Designing a minibinder against a DUF86 domain-containing protein from Campylobacterales

Target sequence: MFRFTKLQDTLGDKIFKLIVANYEQEVSSLPFIDILNKLEKTEYIFSAKEWMNLRKVRNNIAHQYDDEPEEMSQAINEIVSNKDVLLKIYDKVKQKYNEVF

Starting binder, 76 residues: NNNYYKAIAKQFRDILIDAAGIILILQKPLFRKQVKYIIENGDGEDAEKKIKKLRKKYVKDVKEVKEEVLELLKDV

Predicted structure:
């Protein structure tokens, strides 16, 4: 599995939910968009919409990865094209995390 | 194998190890908060059962993160 998609899943499936769980009693009952909106309001991410757009990239990579060597090359190109966006988001999360925790 | 792509892969490996550290740090205060809630809102025997289950999940989750870090370290 690509480390790019692993980092995105680690952020969205674990870190985002763990952060919000320190603010809310019942995170497991919240729609994911509500988790993102809370993170935006508390300044852990710049934009919930930006994250959702990045999720589309992750889903495209997962489909390409399963098929053919040429689709592997396309997946790598999408990773390179989007790595700075993901790194920017991670840096923002970490900056706010370090201020609070 | 292109040196540029190897450098990107190494950068993400290091970030994934860093992210695992953040996960481990966040899990402990969440566990403590959940235990406190169970004690304040449960009776003794039911609360003990819930705390046992919660601790087992916490230990499993911490172990899984540590195993992922060890696997990432092998890829140097």
């Amino acid at each position: 599995m690509f480390r790019f998609t692993k980092l995105q899943d680690t952020l969205g499936d674990k870190i985002f939910k763990l952060i919000v769980a320190n603010y809310e009693q019942e995170v497991s009952s919240l729609p994911f968009i509500d988790i993102l909106n809370k993170l935006e309001k508390t300044e852990y991410i710049f934009s919930a919409k930006e994250w959702m757009n990045l999720r589309k990239v992750r889903n495209n990579i997962a489909h390409q990865y399963d098929d053919e060597p040429e689709e592997m090359s396309q997946a790598i190109n999408e990773i390179v094209s989007n790595k700075d966006v993901l790194l920017k988001i991670y840096d923002k999360v970490k900056q706010k995390y370090n201020e609070v925790f | 194998n292109n040196n540029y792509y190897k450098a990107i892969a190494k950068q993400f490996r290091d970030i994934l190890i860093d992210a695992a550290g953040i996960i481990l740090i966040l899990q402990k205060p969440l566990f403590r908060k959940q235990v406190k809630y169970i004690i304040e809102n449960g009776d003794g025997e039911d609360a003990e059962k819930k705390i046992k289950k919660l601790r087992k999940k916490y230990v499993k989750d911490v172990k899984e993160v540590k195993e992922e870090v060890l696997e990432l370290l092998k890829d140097v």

All structures and outcomes here are computed predictions, and none has been confirmed by experiment.

Round 1. Problem: Would D18->I + I22->Y + K33->R help or hurt the interaction with the target? Solution: Hurt, and badly, by prediction. In the starting binder, D18 hydrogen-bonds to target Y90 and forms a salt bridge with target K94, I22 rests against target Y97, and K33 bonds to the backbone of target A21. The variant cannot be placed reliably. Isoleucine can make neither of the aspartate's polar bonds, but any of the three replacements could be responsible.

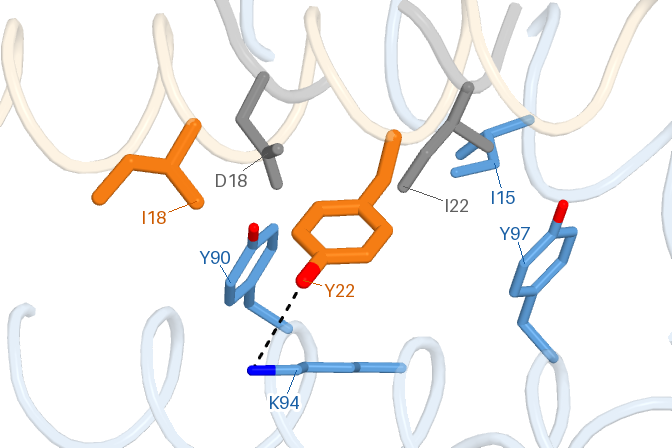
Binder I22->Y and D18->I near target I15, Y90, K94 and Y97, with old side chains gray, new ones orange and target residues blue. In every panel, a dashed line is a polar contact in that particular model; the text counts only contacts that most of the models share.

Round 2. Problem: Suppose I introduce D18->W alone. What happens to binding? Solution: Predicted binding decreases sharply, and no dependable pose emerges. Tryptophan is bulky and uncharged, so this helix 1 position probably needs the compact acid that pairs with target Y90 and K94.

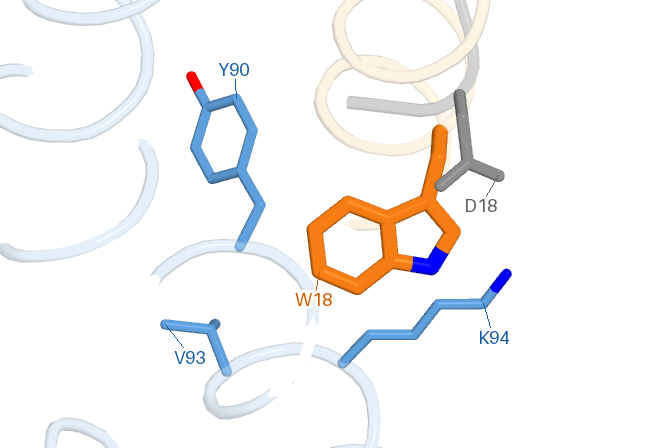
Binder D18->W beside target Y90, V93 and K94.

Round 3. Problem: So if I introduce F12->Y, does binding go down? Solution: Yes, it is predicted to drop. Binder F12, in helix 1, nestles among target R3, F4, L7, K83, L86 and L87. Tyrosine loses L86 and L87, although binder Q11 gains a hydrogen bond to target K83. The added hydroxyl seems ill suited to the leucine-lined part of this site.

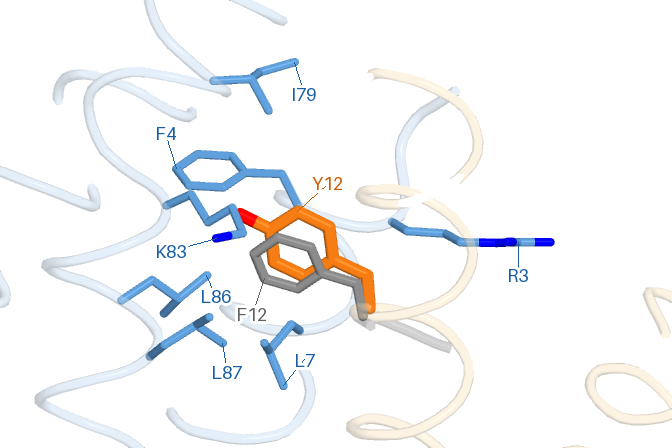
Binder F12->Y among target R3, F4, L7, K83, L86 and L87.

Round 4. Problem: Characterise the effect of Y4->F + I8->V + D18->E on binding to the target. Solution: Unfavourable: predicted binding suffers. Binder F4 sits more firmly against target V80, V8 still meets target K83, and E18 keeps the bonds to target Y90 and K94. However, neighbouring binder A19 loses its backbone hydrogen bond and packing with target Y90. The longer acid may shift the helix, though its effect is not isolated.

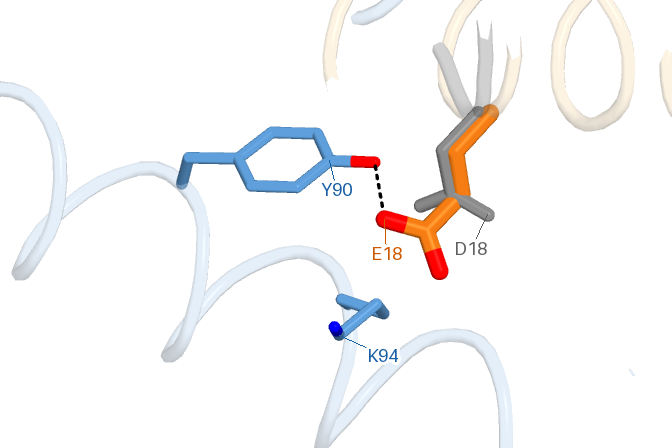
Binder D18->E with target Y90 and K94.

Round 5. Problem: Should the F12->R variant be considered a downgrade from the running best? Solution: Yes, a large predicted downgrade. The phenyl ring's broad contacts give way to a complex that cannot be modelled with confidence. A positive charge is probably unwelcome among the target's leucines and near its R3 and K83.

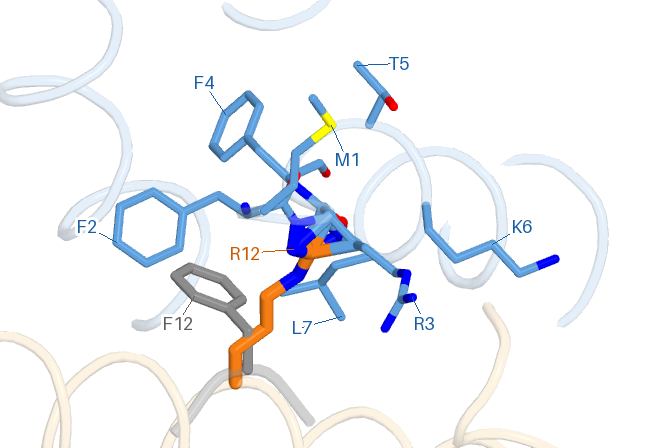
Binder F12->R near the target's first residues, including R3, F4, K6 and L7.

Round 6. Problem: Would I23->V + V76->P help or hurt the interaction? Solution: Help, according to the prediction, and this becomes the running best. In helix 1, binder V23 keeps target K14 and I15 but gives up target L18. At the binder's tail, P76 grazes target R3, where valine had no consistent contact. These small changes do not explain the gain, and neither replacement can claim it alone.

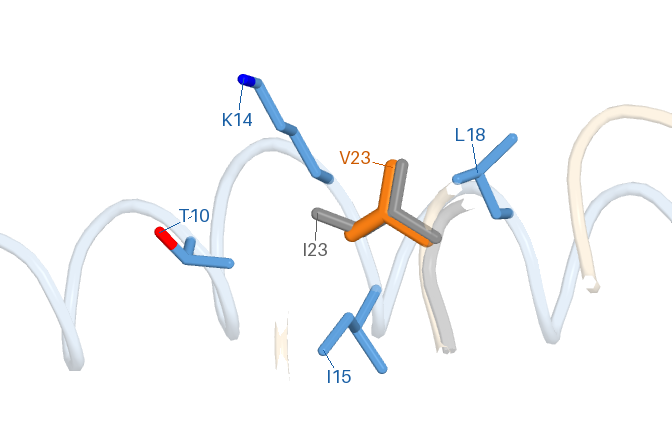
Binder I23->V facing target T10, K14, I15 and L18.

Round 7. Problem: Suppose I introduce L16->F + I25->L. What happens to binding? Solution: Predicted binding decreases steeply. Binder L16 lies against target R3, K6 and L7, while I25 only brushes target Y97, and the variant has no trustworthy placement. A rigid ring may crowd the space that leucine fills, though the replacement at 25 could contribute.

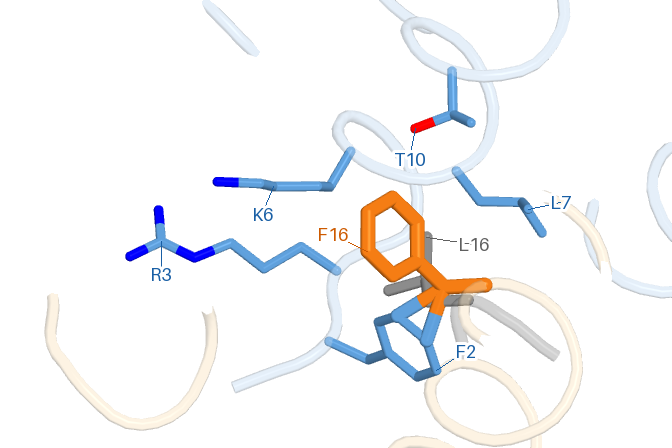
Binder L16->F near target R3, K6, L7 and T10.

Round 8. Problem: So if I introduce Y4->M, does binding go down? Solution: Yes, the prediction drops a long way. Methionine touches target V80 just as tyrosine does, and binder Y5, I8 and D18 even add contacts. At the far end of helix 1, however, binder L30 leaves target A21, and K33 loses its bonds to the backbone of target A21 and N22. The local contacts do not explain the loss, which may reflect a shift in how the whole helix sits.

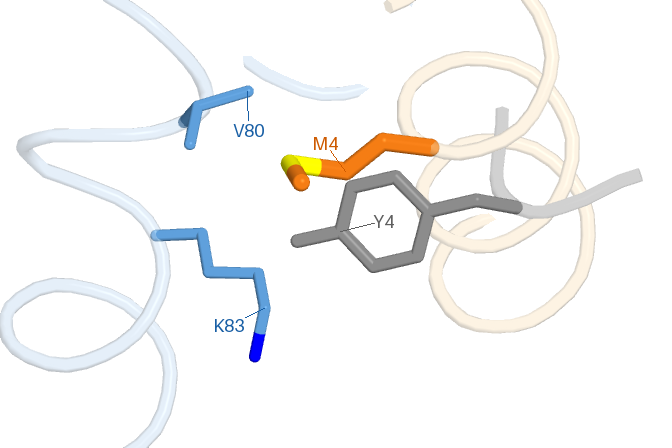
Binder Y4->M next to target V80 and K83.

Round 9. Problem: Characterise the effect of L16->S + Q27->R on binding. Solution: Strongly unfavourable: modelled binding suffers. Binder S16 only skims target R3 and L7, R27 has a weaker hold on target L18 than glutamine did, and binder F12 loses target L86. Added packing by binder I22 and V23 does not compensate. Together with round 7, this suggests that position 16 suits a medium-sized nonpolar side chain, although neither round tests it alone.

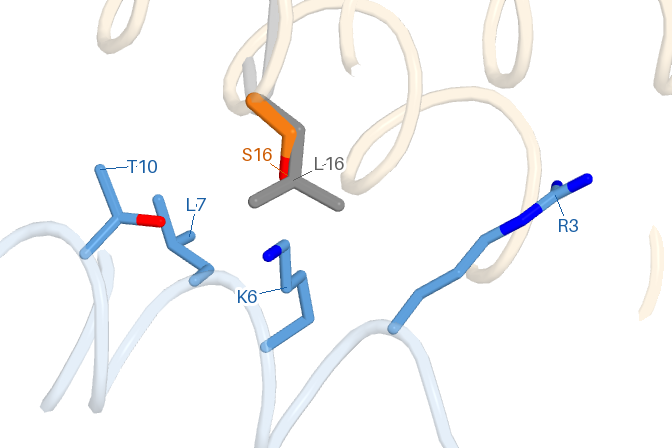
Binder L16->S opposite target R3, K6, L7 and T10.

Round 10. Problem: Is the A9->L + I15->T + I25->H variant a downgrade from the running best? Solution: No, a predicted upgrade, and all three replacements carry forward. Binder L9 retains the backbone hydrogen bond to target R3, and T15 adds target L87 to its contacts with L7 and Y90. Binder H25 turns a faint touch into a hydrogen bond with target Y97 and packs against Y97 and F101. Elsewhere, binder Q11 and I22 gain contacts while Y4 leaves target V80. Histidine's polar ring plausibly suits the target's aromatic patch, but the credit belongs to the set.

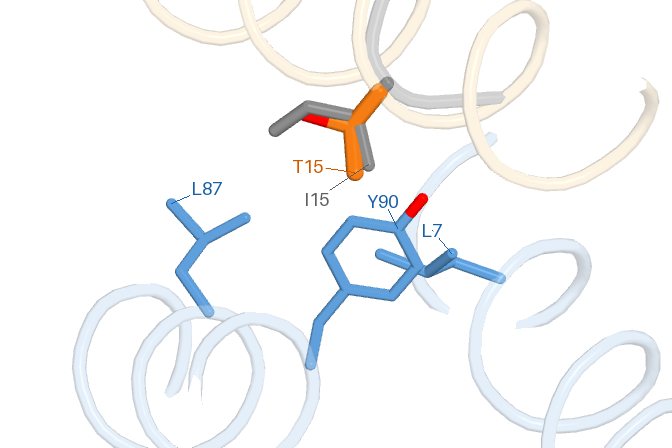
Binder I15->T with target L7, L87 and Y90.

Round 11. Problem: Would L9->Y + V23->I help or hurt the interaction? Solution: Hurt, the prediction says. Binder Y9 adds packing against target R3, I23 regains target L18, and binder Y4 and Y5 reach target V80. Meanwhile, binder F12 loses target L86 and binder I22 loses target I15. The larger side chains may win their own contacts at the expense of a snug fit nearby.

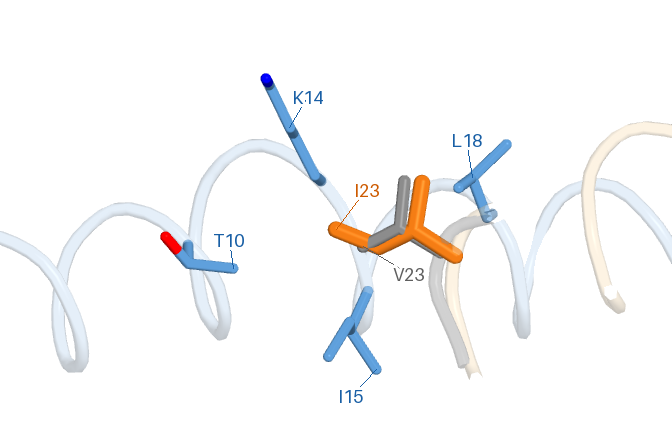
Binder V23->I facing target T10, K14, I15 and L18.

Round 12. Problem: Suppose I introduce Y5->I + F12->D + L26->K. What happens to binding? Solution: Predicted binding decreases greatly, and the binder adopts a different pose. Binder D12 pairs with target R58 and keeps only L86 of its former partners. Binder K26 stays by target Y97 and F101 but loses L18 and I19, while I5 meets target M1, I76 and I79. Putting charges at two hydrophobic anchors probably undermines the original arrangement.

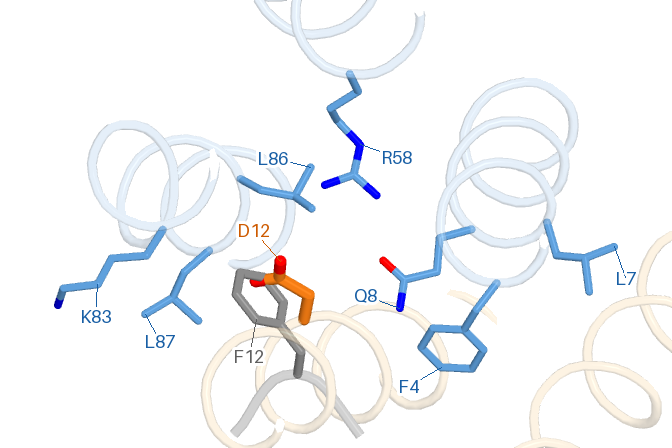
Binder F12->D with target F4, L7, R58, K83, L86 and L87.

Round 13. Problem: So if I introduce L9->P + F12->L + R13->K, does binding go down? Solution: Yes, it drops heavily in the prediction. Binder L12 reaches only target R3 and F4, apparently too small to span the site. Binder K13 brings its positive charge close to target R3. Binder P9 keeps the backbone bond to that arginine, but proline can strain a helix. Each is a plausible contributor.

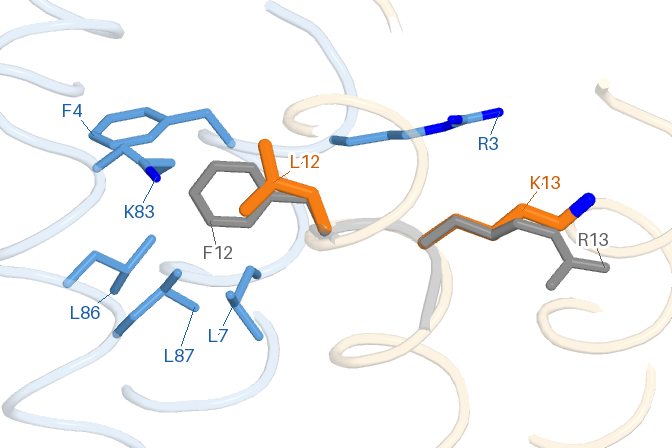
Binder F12->L and R13->K near target R3, F4, L7, K83, L86 and L87.

Round 14. Problem: Characterise the effect of Y4->L + Y5->A on binding. Solution: Very unfavourable: computed binding suffers. Binder Y5 rests on target I76 and Y4 lightly touches target V80 and K83, whereas neither smaller side chain holds any lasting contact. The start of helix 1 seems to need enough bulk to reach this nonpolar surface.

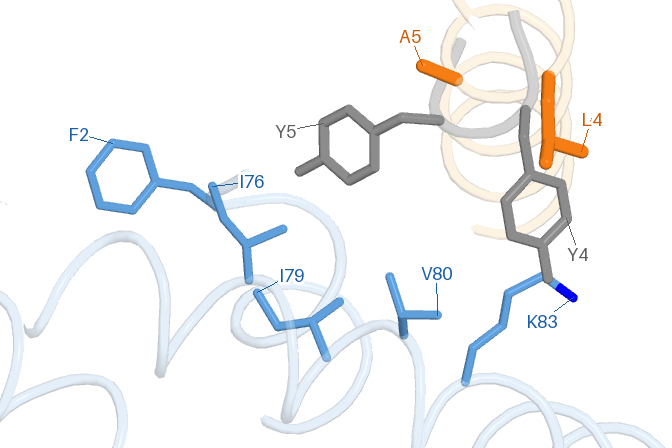
Binder Y5->A and Y4->L near target F2, I76, I79, V80 and K83.

Round 15. Problem: Should the P29->S variant be considered a downgrade from the running best? Solution: No, it is a predicted upgrade and becomes the running best. Proline hardly reaches target N22, whereas serine hydrogen-bonds to it. Binder L26 gains a backbone bond to the same asparagine and L30 settles against it, although K33 loses its bond to target A21. This replacement earns the credit alone, probably by supplying a small polar partner and perhaps by relaxing helix 1.

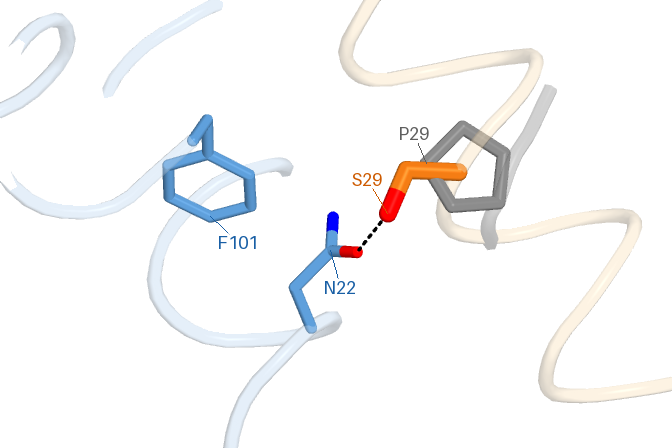
Binder P29->S beside target N22 and F101.

Round 16. Problem: Would Y5->L + F12->W + R13->S help or hurt the interaction? Solution: Hurt, by a wide predicted margin. Binder W12 keeps all of phenylalanine's partners, and S13 trades packing against target R3 for a hydrogen bond. Binder P76 also gains a backbone bond to R3. But binder L5 loses target I76, L9 loses its bond to target R3, and Q11 leaves target L87. The larger ring may displace its neighbours, though it cannot be singled out.

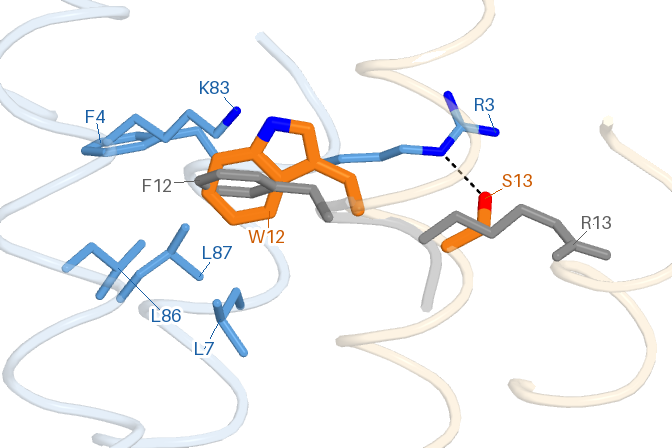
Binder F12->W and R13->S near target R3, F4, L7, K83, L86 and L87.

The best design overall comes from round 15 and carries A9->L + I15->T + I23->V + I25->H + P29->S + V76->P. Its modelled interface is confident, and it is predicted to bind far better than the starting binder.

Final sequence: NNNYYKAILKQFRDTLIDAAGIVLHLQKSLFRKQVKYIIENGDGEDAEKKIKKLRKKYVKDVKEVKEEVLELLKDP

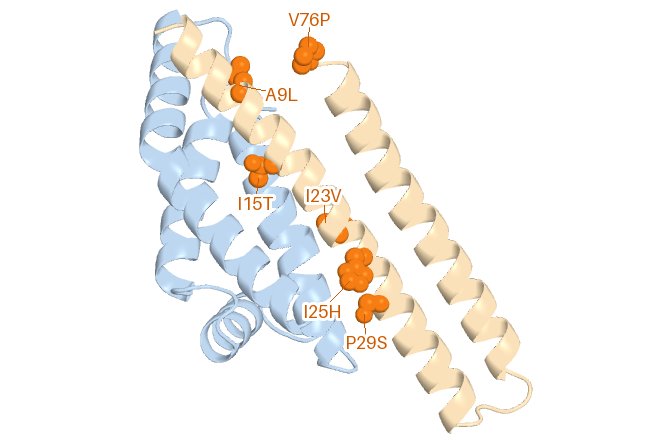
The whole final complex, with the target pale blue, the binder pale orange and side chains that differ from the start as orange spheres.

For this target, the predictions favor a long helix with hydrophobic anchors and a few well-placed polar groups. Binder position 12 suits phenylalanine, filling the site around target F4, L7, L86 and L87. Leucine at 16 covers target R3, K6 and L7, and leucine at 26 meets target L18, I19, Y97 and F101. Tyrosines at binder 4 and 5 are worth keeping near target I76 and V80.

Among the polar positions, the predictions favor aspartate at binder 18 for target Y90 and K94, and serine at 29 for target N22. Histidine at 25, threonine at 15 and valine at 23 are supported only in combination with other replacements. Binder E68 and D75 form salt bridges with target K6 and K14 and with R3, respectively, but remain untested.

The predictions argue against charge or a hydroxyl at binder 12, a bulky uncharged residue at 18, and methionine at 4. Less certainly, they discourage resizing the side chains at 12 and 16 or shrinking the one at 5. A new contact is not enough by itself, so check that the rest of the helix keeps its hold.